# Antibody Fv variants against an S4-like RNA binding protein

The target was an S4-like RNA binding protein from Acholeplasmataceae.

Target sequence: MNQFIMNNEIMTLTQFLKVNDYINSGGEAKYFLKEYVVLVNGIVCDQRGKKLYPKDIVIVNNDEYILIYDQES

Starting Fv, numbered sequentially along each chain: VH: QITLKESGPTLVKPTQTLTLTCTFSGFSLSTSGVGVSWIRQPPGKALEWLASIWSSDKKFNNPSLKSRLTVTKDTSKNQVVLTMTNMDPVDTATYYCARSGGLDSETADKNVWGQGTLVTVSS VL: DIQMTQSPSSLSTSVGDRVTITCRASQGISINLAWYQQKPGKAPKLLIYAASSLQSGVASRFSGSGSGTDFTFTISSLQPEDVATYFCQQFYNGLLTFGQGTKLEIK

The two are predicted to dock like this:
Amino acid sequence: MNQFIMNNEIMTLTQFLKVNDYINSGGEAKYFLKEYVVLVNGIVCDQRGKKLYPKDIVIVNNDEYILIYDQES
Amino acid sequence: QITLKESGPTLVKPTQTLTLTCTFSGFSLSTSGVGVSWIRQPPGKALEWLASIWSSDKKFNNPSLKSRLTVTKDTSKNQVVLTMTNMDPVDTATYYCARSGGLDSETADKNVWGQGTLVTVSS
Amino acid sequence: DIQMTQSPSSLSTSVGDRVTITCRASQGISINLAWYQQKPGKAPKLLIYAASSLQSGVASRFSGSGSGTDFTFTISSLQPEDVATYFCQQFYNGLLTFGQGTKLEIK
Repeated sequence: MNQFIMNNEIMTLTQFLKVNDYINSGGEAKYFLKEYVVLVNGIVCDQRGKKLYPKDIVIVNNDEYILIYDQES
Repeated sequence: QITLKESGPTLVKPTQTLTLTCTFSGFSLSTSGVGVSWIRQPPGKALEWLASIWSSDKKFNNPSLKSRLTVTKDTSKNQVVLTMTNMDPVDTATYYCARSGGLDSETADKNVWGQGTLVTVSS
Repeated sequence: DIQMTQSPSSLSTSVGDRVTITCRASQGISINLAWYQQKPGKAPKLLIYAASSLQSGVASRFSGSGSGTDFTFTISSLQPEDVATYFCQQFYNGLLTFGQGTKLEIK
């Protein structure tokens, strides 16, 4: 399980994919979500605008993340 | 209200192909993030997951059975169909379809199972 | 393949007793674990998701704990209506695996 520290209390799946180097630009997200398995809280997700929150579990092609927000940054 | 119901033959002969239909209401596979799973249970034995299909058309099969299983959907009819080839007496079980649940309160609350249908495989 | 080892396979105890059931995953699954109750002739019913979260409408005497490979399901005070078979189930990377089940009976 990888821990991912969010800068804000909300981010989109596209932002998550880009920050973790799965895609190079936001325009690639739609293609990536069609070709690869992405799960948010155990649910297969194909929405690039899906909002992610603290404590969400995101799985990208066997890479598992728990999202954490640390207000004392 | 979410409901699911399994339908199909209750008796098949060895080597035949089993086709089961899951008909559901209270949700649609046109909605993003919706999945349906097939699970079986031999009499008195453990549950065994068979396959899942999602609204995105992504499909997942139990690796131990992968060549025998095909799962498809008909979104306009609210149906998911399981096809299992080369049936054997050890495949005798109650077959369930279920809406897949998730790891949060909103999606876990949607984990609903059909009543199941017993399929007997014998000569 | 992730294998789930559930124990015990059966358990006979008294009303009011604390019941503990364990599941062990063959490799780490974080909190991707659910617990189901199945009464005879019925489909399974989800009790616990995400290892420790109680499903809506489920009695507070049921609880779950653990992460990684070792998980525990507890009934704090057994009631007659809790006679059932209990299953753990992992969900990881789109694949599902169930434990062998624990048949719970009252003495």

All complexes were modeled, and the binding outcomes drawn from them are predictions rather than measurements.

## Trial 1

The starting Fv served as the parent for heavy-chain G33F + light-chain N93V. G33, in CDR-H1, had grazed target I43 and V44, while N93, in CDR-L3, had packed against and hydrogen-bonded to target N62. With these mutations, the Fv was predicted to bind far less strongly. No reliable complex emerged. Phenylalanine may have been too bulky for the glycine site, but its effect could not be separated from that of removing the asparagine amide.

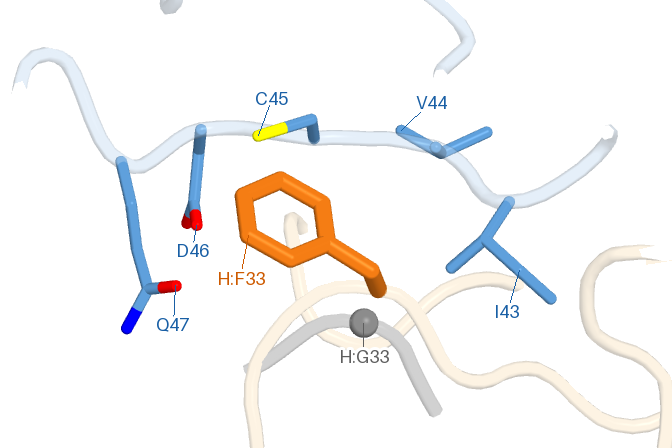
Heavy-chain G33F is overlaid on the parent pose near target I43 to Q47, with the old side chain gray, the new one orange and target residues blue. Only one of the repeated predictions is pictured each time, with dashes for its possible hydrogen bonds; the discussion ignores those that don't recur across predictions.

## Trial 2

Heavy-chain G102Y + D104T changed two CDR-H3 residues that had lightly touched target N41, with G102 also reaching target I43. Once both were introduced, modeled binding became far looser. The variant could not be placed with confidence. Crowding by the tyrosine or a change in loop shape could have been responsible, although neither mutation was tested alone.

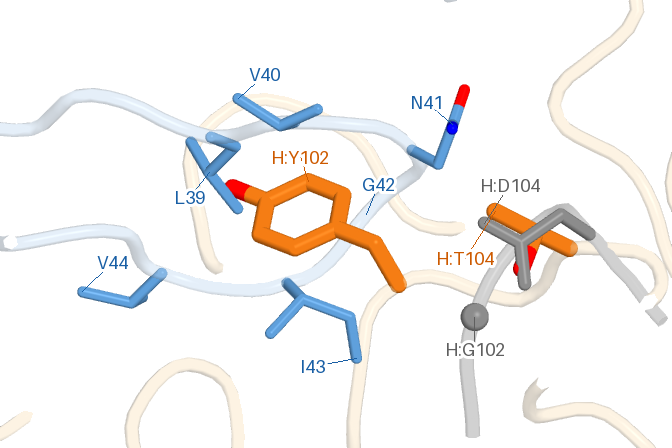
Heavy-chain G102Y + D104T is overlaid on the parent pose beside target L39 to V44.

## Trial 3

Light-chain N32L replaced a CDR-L1 asparagine that had hydrogen-bonded to target E64. The prediction suggested far better binding, and this variant became the parent.

The leucine lay against target N41 and I57. Light-chain Y92 gained packing with target M1 and I57, as did heavy-chain K58 with target Y36, while heavy-chain T107 and light-chain F91 lost their packing with target I43 and G42, respectively. Leucine probably suited the nonpolar surface of I57 better than an amide did, but the gain may have owed as much to removing asparagine as to adding contacts.

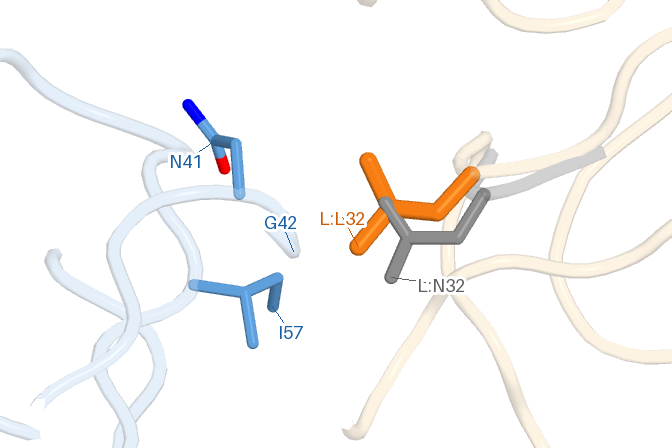
Light-chain N32L is shown near target N41, G42 and I57, with the earlier Fv overlaid on the new pose.

## Trial 4

Light-chain L32S put a small polar residue where leucine had rested on target N41 and I57. Against the parent, the variant roughly tied on predicted affinity, and leucine was retained.

Serine only brushed target I57, and heavy-chain K58 lost its packing with target Y36. However, heavy-chain G102 and L103 gained backbone hydrogen bonds to target G42 and N41, respectively, and heavy-chain T107 again met target I43. These contacts may have offset the loss, suggesting that a hydrophobic side chain was not essential here.

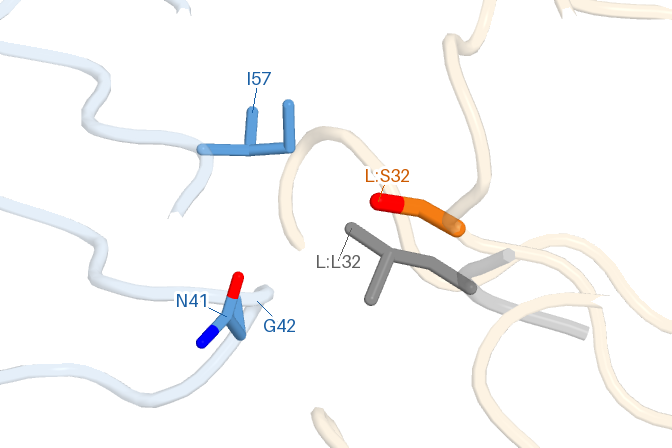
Light-chain L32S is shown with target N41, G42 and I57.

## Trial 5

Heavy-chain F60E + light-chain N93L altered CDR-H2 and CDR-L3. F60 had packed against target V37 and V44, whereas N93 in this parent only skimmed target L39 and I59. The variant was predicted to associate far less readily than the parent and had no dependable binding geometry. A carboxylate would be a poor partner for two valines, although the light-chain mutation may also have contributed.

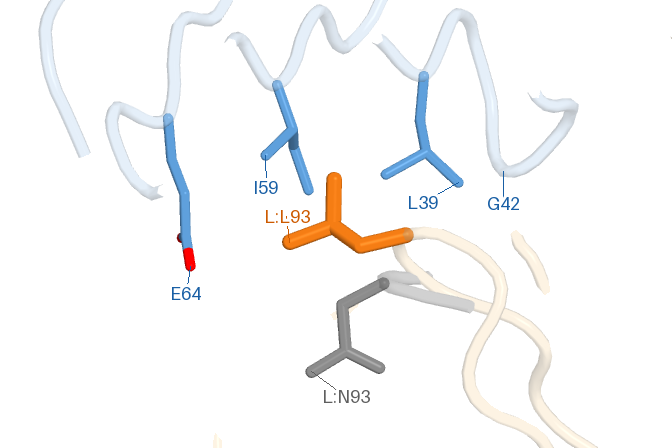
Light-chain N93L is overlaid on the parent pose near target L39, G42, I59 and E64.

## Trial 6

Light-chain L32Y substituted an aromatic residue for the leucine contacting target N41 and I57. For predicted binding, the mutation was very harmful. The modeled complex was too uncertain to assign new contacts. The long, rigid tyrosine side chain may not have fitted a site that accepted both leucine and serine.

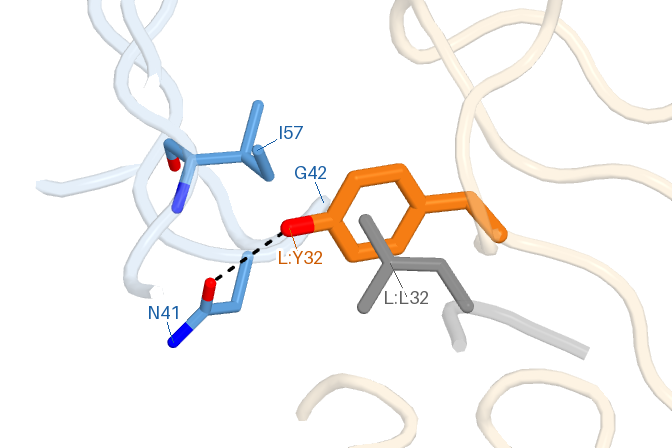
Light-chain L32Y is shown with target N41, G42 and I57.

## Trial 7

Heavy-chain W54L replaced the CDR-H2 tryptophan that had covered target I43 and V44. Mutated in this way, the Fv was expected to bind far less strongly. No well-defined complex was obtained. Because leucine is also hydrophobic, the loss suggested that this patch needed the breadth or shape of the indole ring.

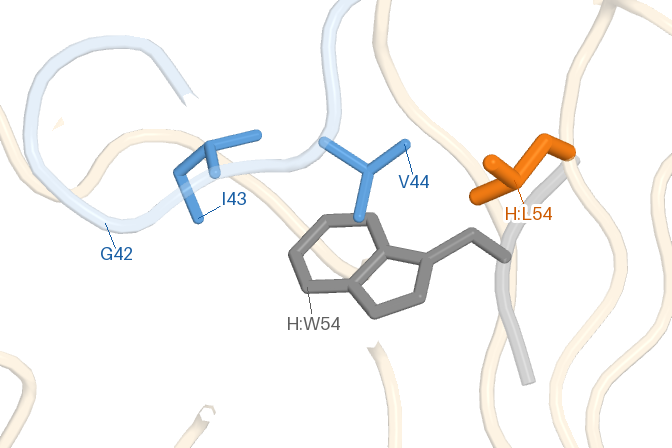
Heavy-chain W54L is shown with target G42, I43 and V44.

## Trial 8

Light-chain Y92L changed a CDR-L3 tyrosine that had packed against target M1, I57, I59 and E64 and hydrogen-bonded to E64. Once leucine was in place, the Fv was predicted to bind far more loosely. Its position on the target was uncertain. Leucine offers neither a broad ring nor a hydroxyl, so the loss of packing, hydrogen bonding or both was a likely cause.

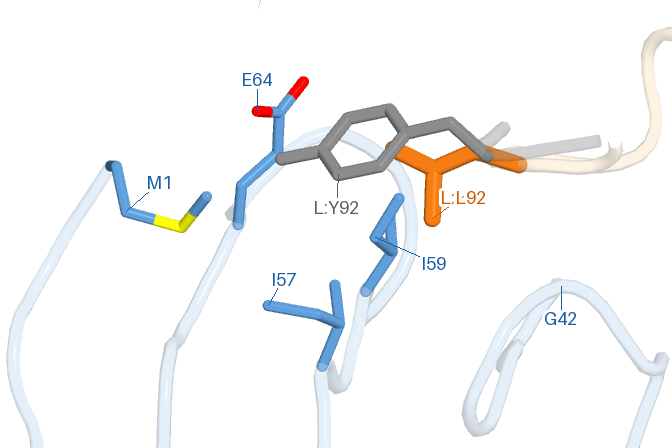
Light-chain Y92L is overlaid on the parent pose near target M1, I57, I59 and E64.

## Trial 9

Heavy-chain K58R + light-chain Y92N altered the same tyrosine together with a CDR-H2 lysine. K58 had hydrogen-bonded to the backbone of target L33, K34 and Y36 and lain against target Y36, V37 and V44. Modeling suggested far poorer binding and gave no trustworthy complex. Arginine keeps the charge but may not fit backbone carbonyls arranged around a compact ammonium group. Given trial 8, however, losing the tyrosine could have sufficed.

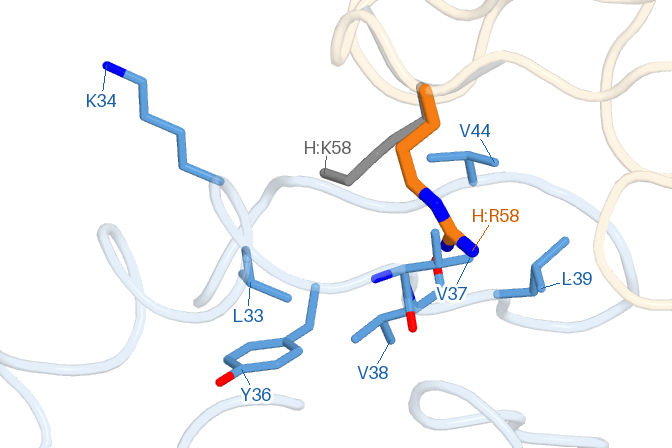
Heavy-chain K58R is overlaid on the parent pose near target L33, K34, Y36, V37 and V44.

## Trial 10

Light-chain G94D added an acidic side chain to a CDR-L3 position that had made glancing contact with target L39. Against the parent, the variant lost heavily on predicted affinity. Its contacts could not be assigned reliably. Aspartate may have crowded the nonpolar L39 or disturbed a loop conformation that depended on glycine.

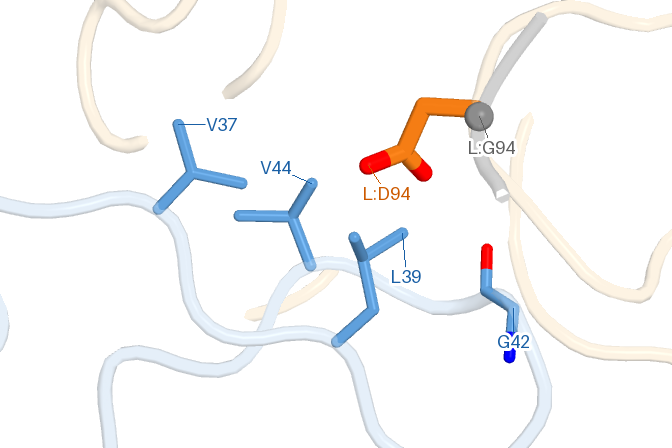
Light-chain G94D is overlaid on the parent pose near target V37, L39, G42 and V44.

## Trial 11

Light-chain L32Q exchanged the leucine on target N41 and I57 for a flexible amide side chain. The variant was predicted to associate less readily than the parent. Glutamine packed against the same two residues, so the contacts alone did not explain the decline. Partly burying an amide beside I57 may have carried a desolvation cost that leucine and the smaller serine avoided.

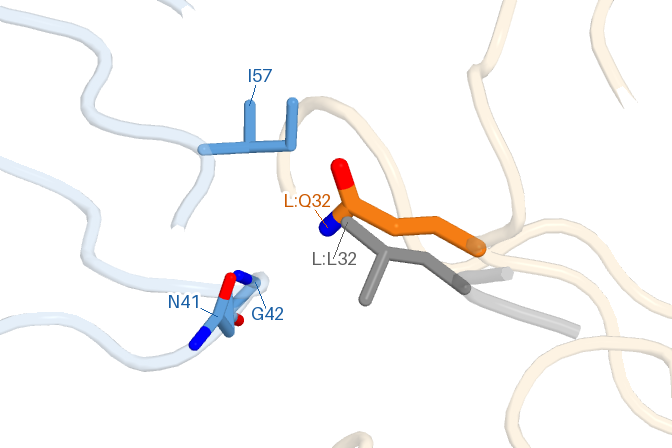
Light-chain L32Q is shown with target N41, G42 and I57.

## Trial 12

Light-chain L32F placed a nonpolar ring where leucine had met target N41 and I57. The mutation was strongly detrimental to computed binding.

Phenylalanine contacted target G42, I57 and I59. Heavy-chain L103 gained a backbone hydrogen bond to target N41 and packing with target I57, and heavy-chain T107 reached target I43. However, light-chain S30 and Y92 both lost their packing with target I57, and Y92 also lost target M1. The ring appeared to displace useful neighboring contacts, consistent with the size limit suggested by tyrosine.

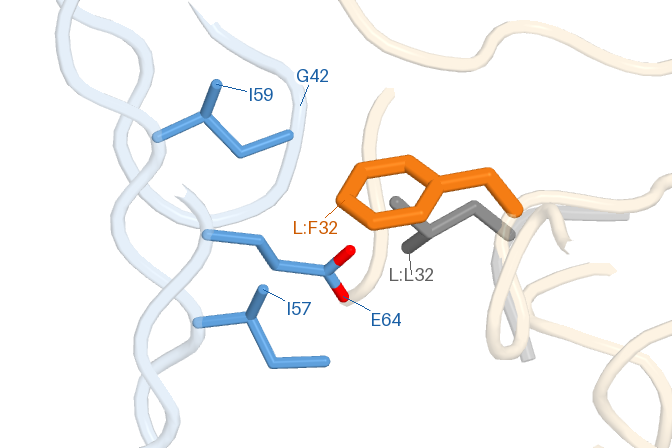
Light-chain L32F is shown near target G42, I57, I59 and E64, with the parent overlaid on the new pose.

## Trial 13

Light-chain G94L introduced a hydrophobic side chain at the glycine that had grazed target L39. With this mutation, the Fv was predicted to bind far less strongly, and no convincing bound arrangement was found. Since aspartate and leucine were both unfavorable, limited space or a need for glycine's backbone freedom seemed likelier than an effect of charge alone.

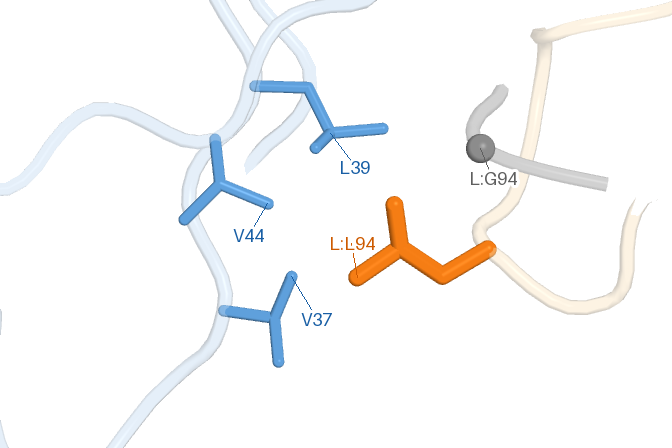
Light-chain G94L is shown with target V37, L39 and V44.

## Trial 14

Heavy-chain S56G removed a CDR-H2 side chain that had rested against target D46. Once glycine was introduced, modeled binding became tighter, and the variant, which also carried light-chain N32L, became the parent.

Glycine made no persistent target contact, and heavy-chain K58 lost its packing with target Y36 and V37. The contacts therefore did not account for the gain. Glycine may have relieved strain in the loop bearing heavy-chain W54.

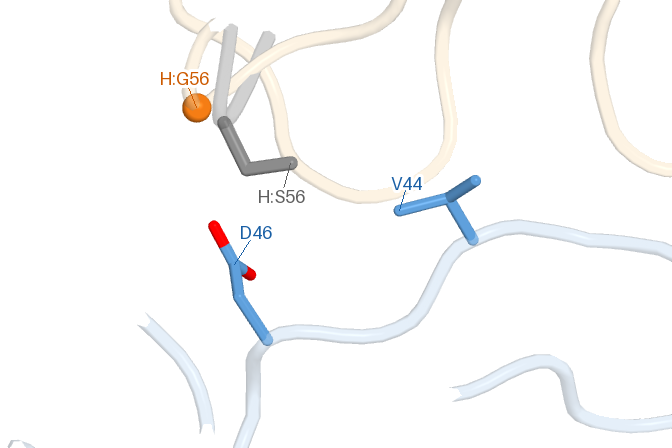
Heavy-chain S56G is shown with target V44 and D46.

## Trial 15

Light-chain L32D + N93G replaced the leucine on target N41 and I57 and the asparagine that had brushed target L39 and I59. The calculation suggested far poorer binding and left the binding mode unresolved. Aspartate may have been unfavorable beside target I57 and the acidic target E64, while glycine may have loosened CDR-L3. The two effects were not separated.

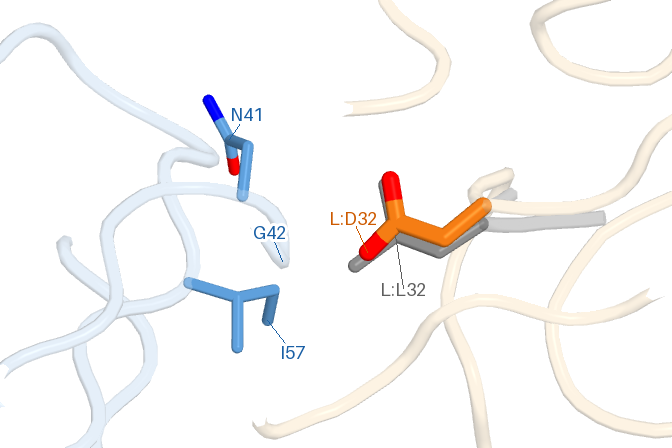
Light-chain L32D is overlaid on the parent pose near target N41, G42 and I57.

## Trial 16

Heavy-chain G101V + light-chain N93I introduced two β-branched residues. G101, in CDR-H3, had made only slight contact with target I43, as had N93 with target L39 and I59. Against the parent, the variant lost by a wide margin on predicted affinity.

The isoleucine packed against target I59, and heavy-chain L103 gained packing with target N41, but the valine made no lasting contact. These changes did not explain so large a loss. Either branched residue might have distorted its loop.

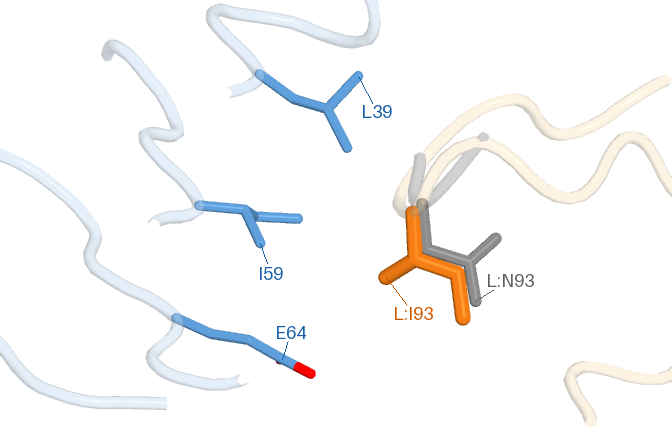
Light-chain N93I is shown with target L39, I59 and E64.

## Trial 17

Heavy-chain S100P + G101P placed consecutive prolines in CDR-H3. S100 had made no consistent target contact, and G101 had skimmed target I43. The variant was predicted to associate more readily than the parent, and both mutations were kept.

P100 still made no consistent contact and P101 only grazed target I43, but heavy-chain L103 gained packing with target N41. That contact had also appeared in trial 16, so it was unlikely to be the whole explanation. The prolines may have stiffened the loop in a shape suited to binding, although neither was tested alone.

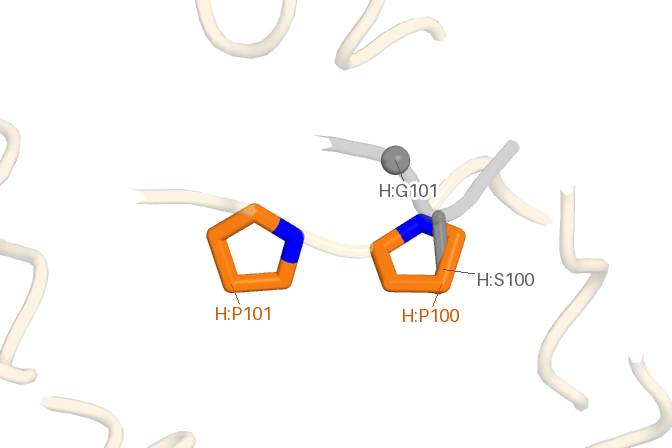
Heavy-chain S100P + G101P is shown with the parent overlaid on the new pose and no target residue near enough to be drawn.

## Final design and interface preferences

The best design carried light-chain N32L and heavy-chain S56G + S100P + G101P. It was predicted to bind far better than the starting Fv, and its interface was modeled with confidence.

Final Fv: VH: QITLKESGPTLVKPTQTLTLTCTFSGFSLSTSGVGVSWIRQPPGKALEWLASIWSGDKKFNNPSLKSRLTVTKDTSKNQVVLTMTNMDPVDTATYYCARPPGLDSETADKNVWGQGTLVTVSS VL: DIQMTQSPSSLSTSVGDRVTITCRASQGISILLAWYQQKPGKAPKLLIYAASSLQSGVASRFSGSGSGTDFTFTISSLQPEDVATYFCQQFYNGLLTFGQGTKLEIK

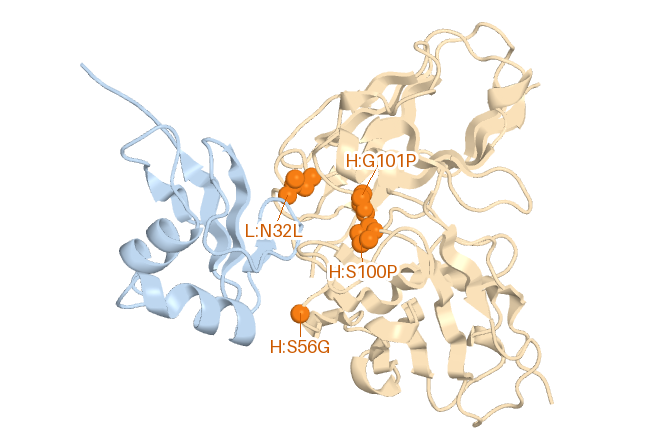
The whole final complex is shown with the target pale blue, the Fv pale orange and side chains that differ from the start as orange spheres.

The predictions favored aromatic side chains over the target's aliphatic patches: heavy-chain W54 on target I43 and V44, heavy-chain F60 on target V37, L39 and V44, and light-chain Y92 on target M1, I57 and I59, with a hydrogen bond to target E64. Leucine could not replace W54 or Y92, whereas F60 was changed only in a pair.

Around this core, heavy-chain K58 hydrogen-bonded to the backbone of target L33 and Y36, and heavy-chain S32 to target D46. Heavy-chain L103 met target N41, and light-chain S30 met target I57. None of these four was mutated alone, so the case for keeping them rested mainly on their modeled contacts.

At light-chain position 32, the predictions favored leucine or serine over amides and aromatic rings. They also favored glycine at heavy-chain 56 and light-chain 94 and the proline pair at heavy-chain 100 and 101, probably for reasons of loop shape or space. With less certainty, because these mutations came in pairs, they disfavored bulky replacements for heavy-chain G33 and G102 and acidic residues at heavy-chain 60 or light-chain 32, both of which faced nonpolar target side chains.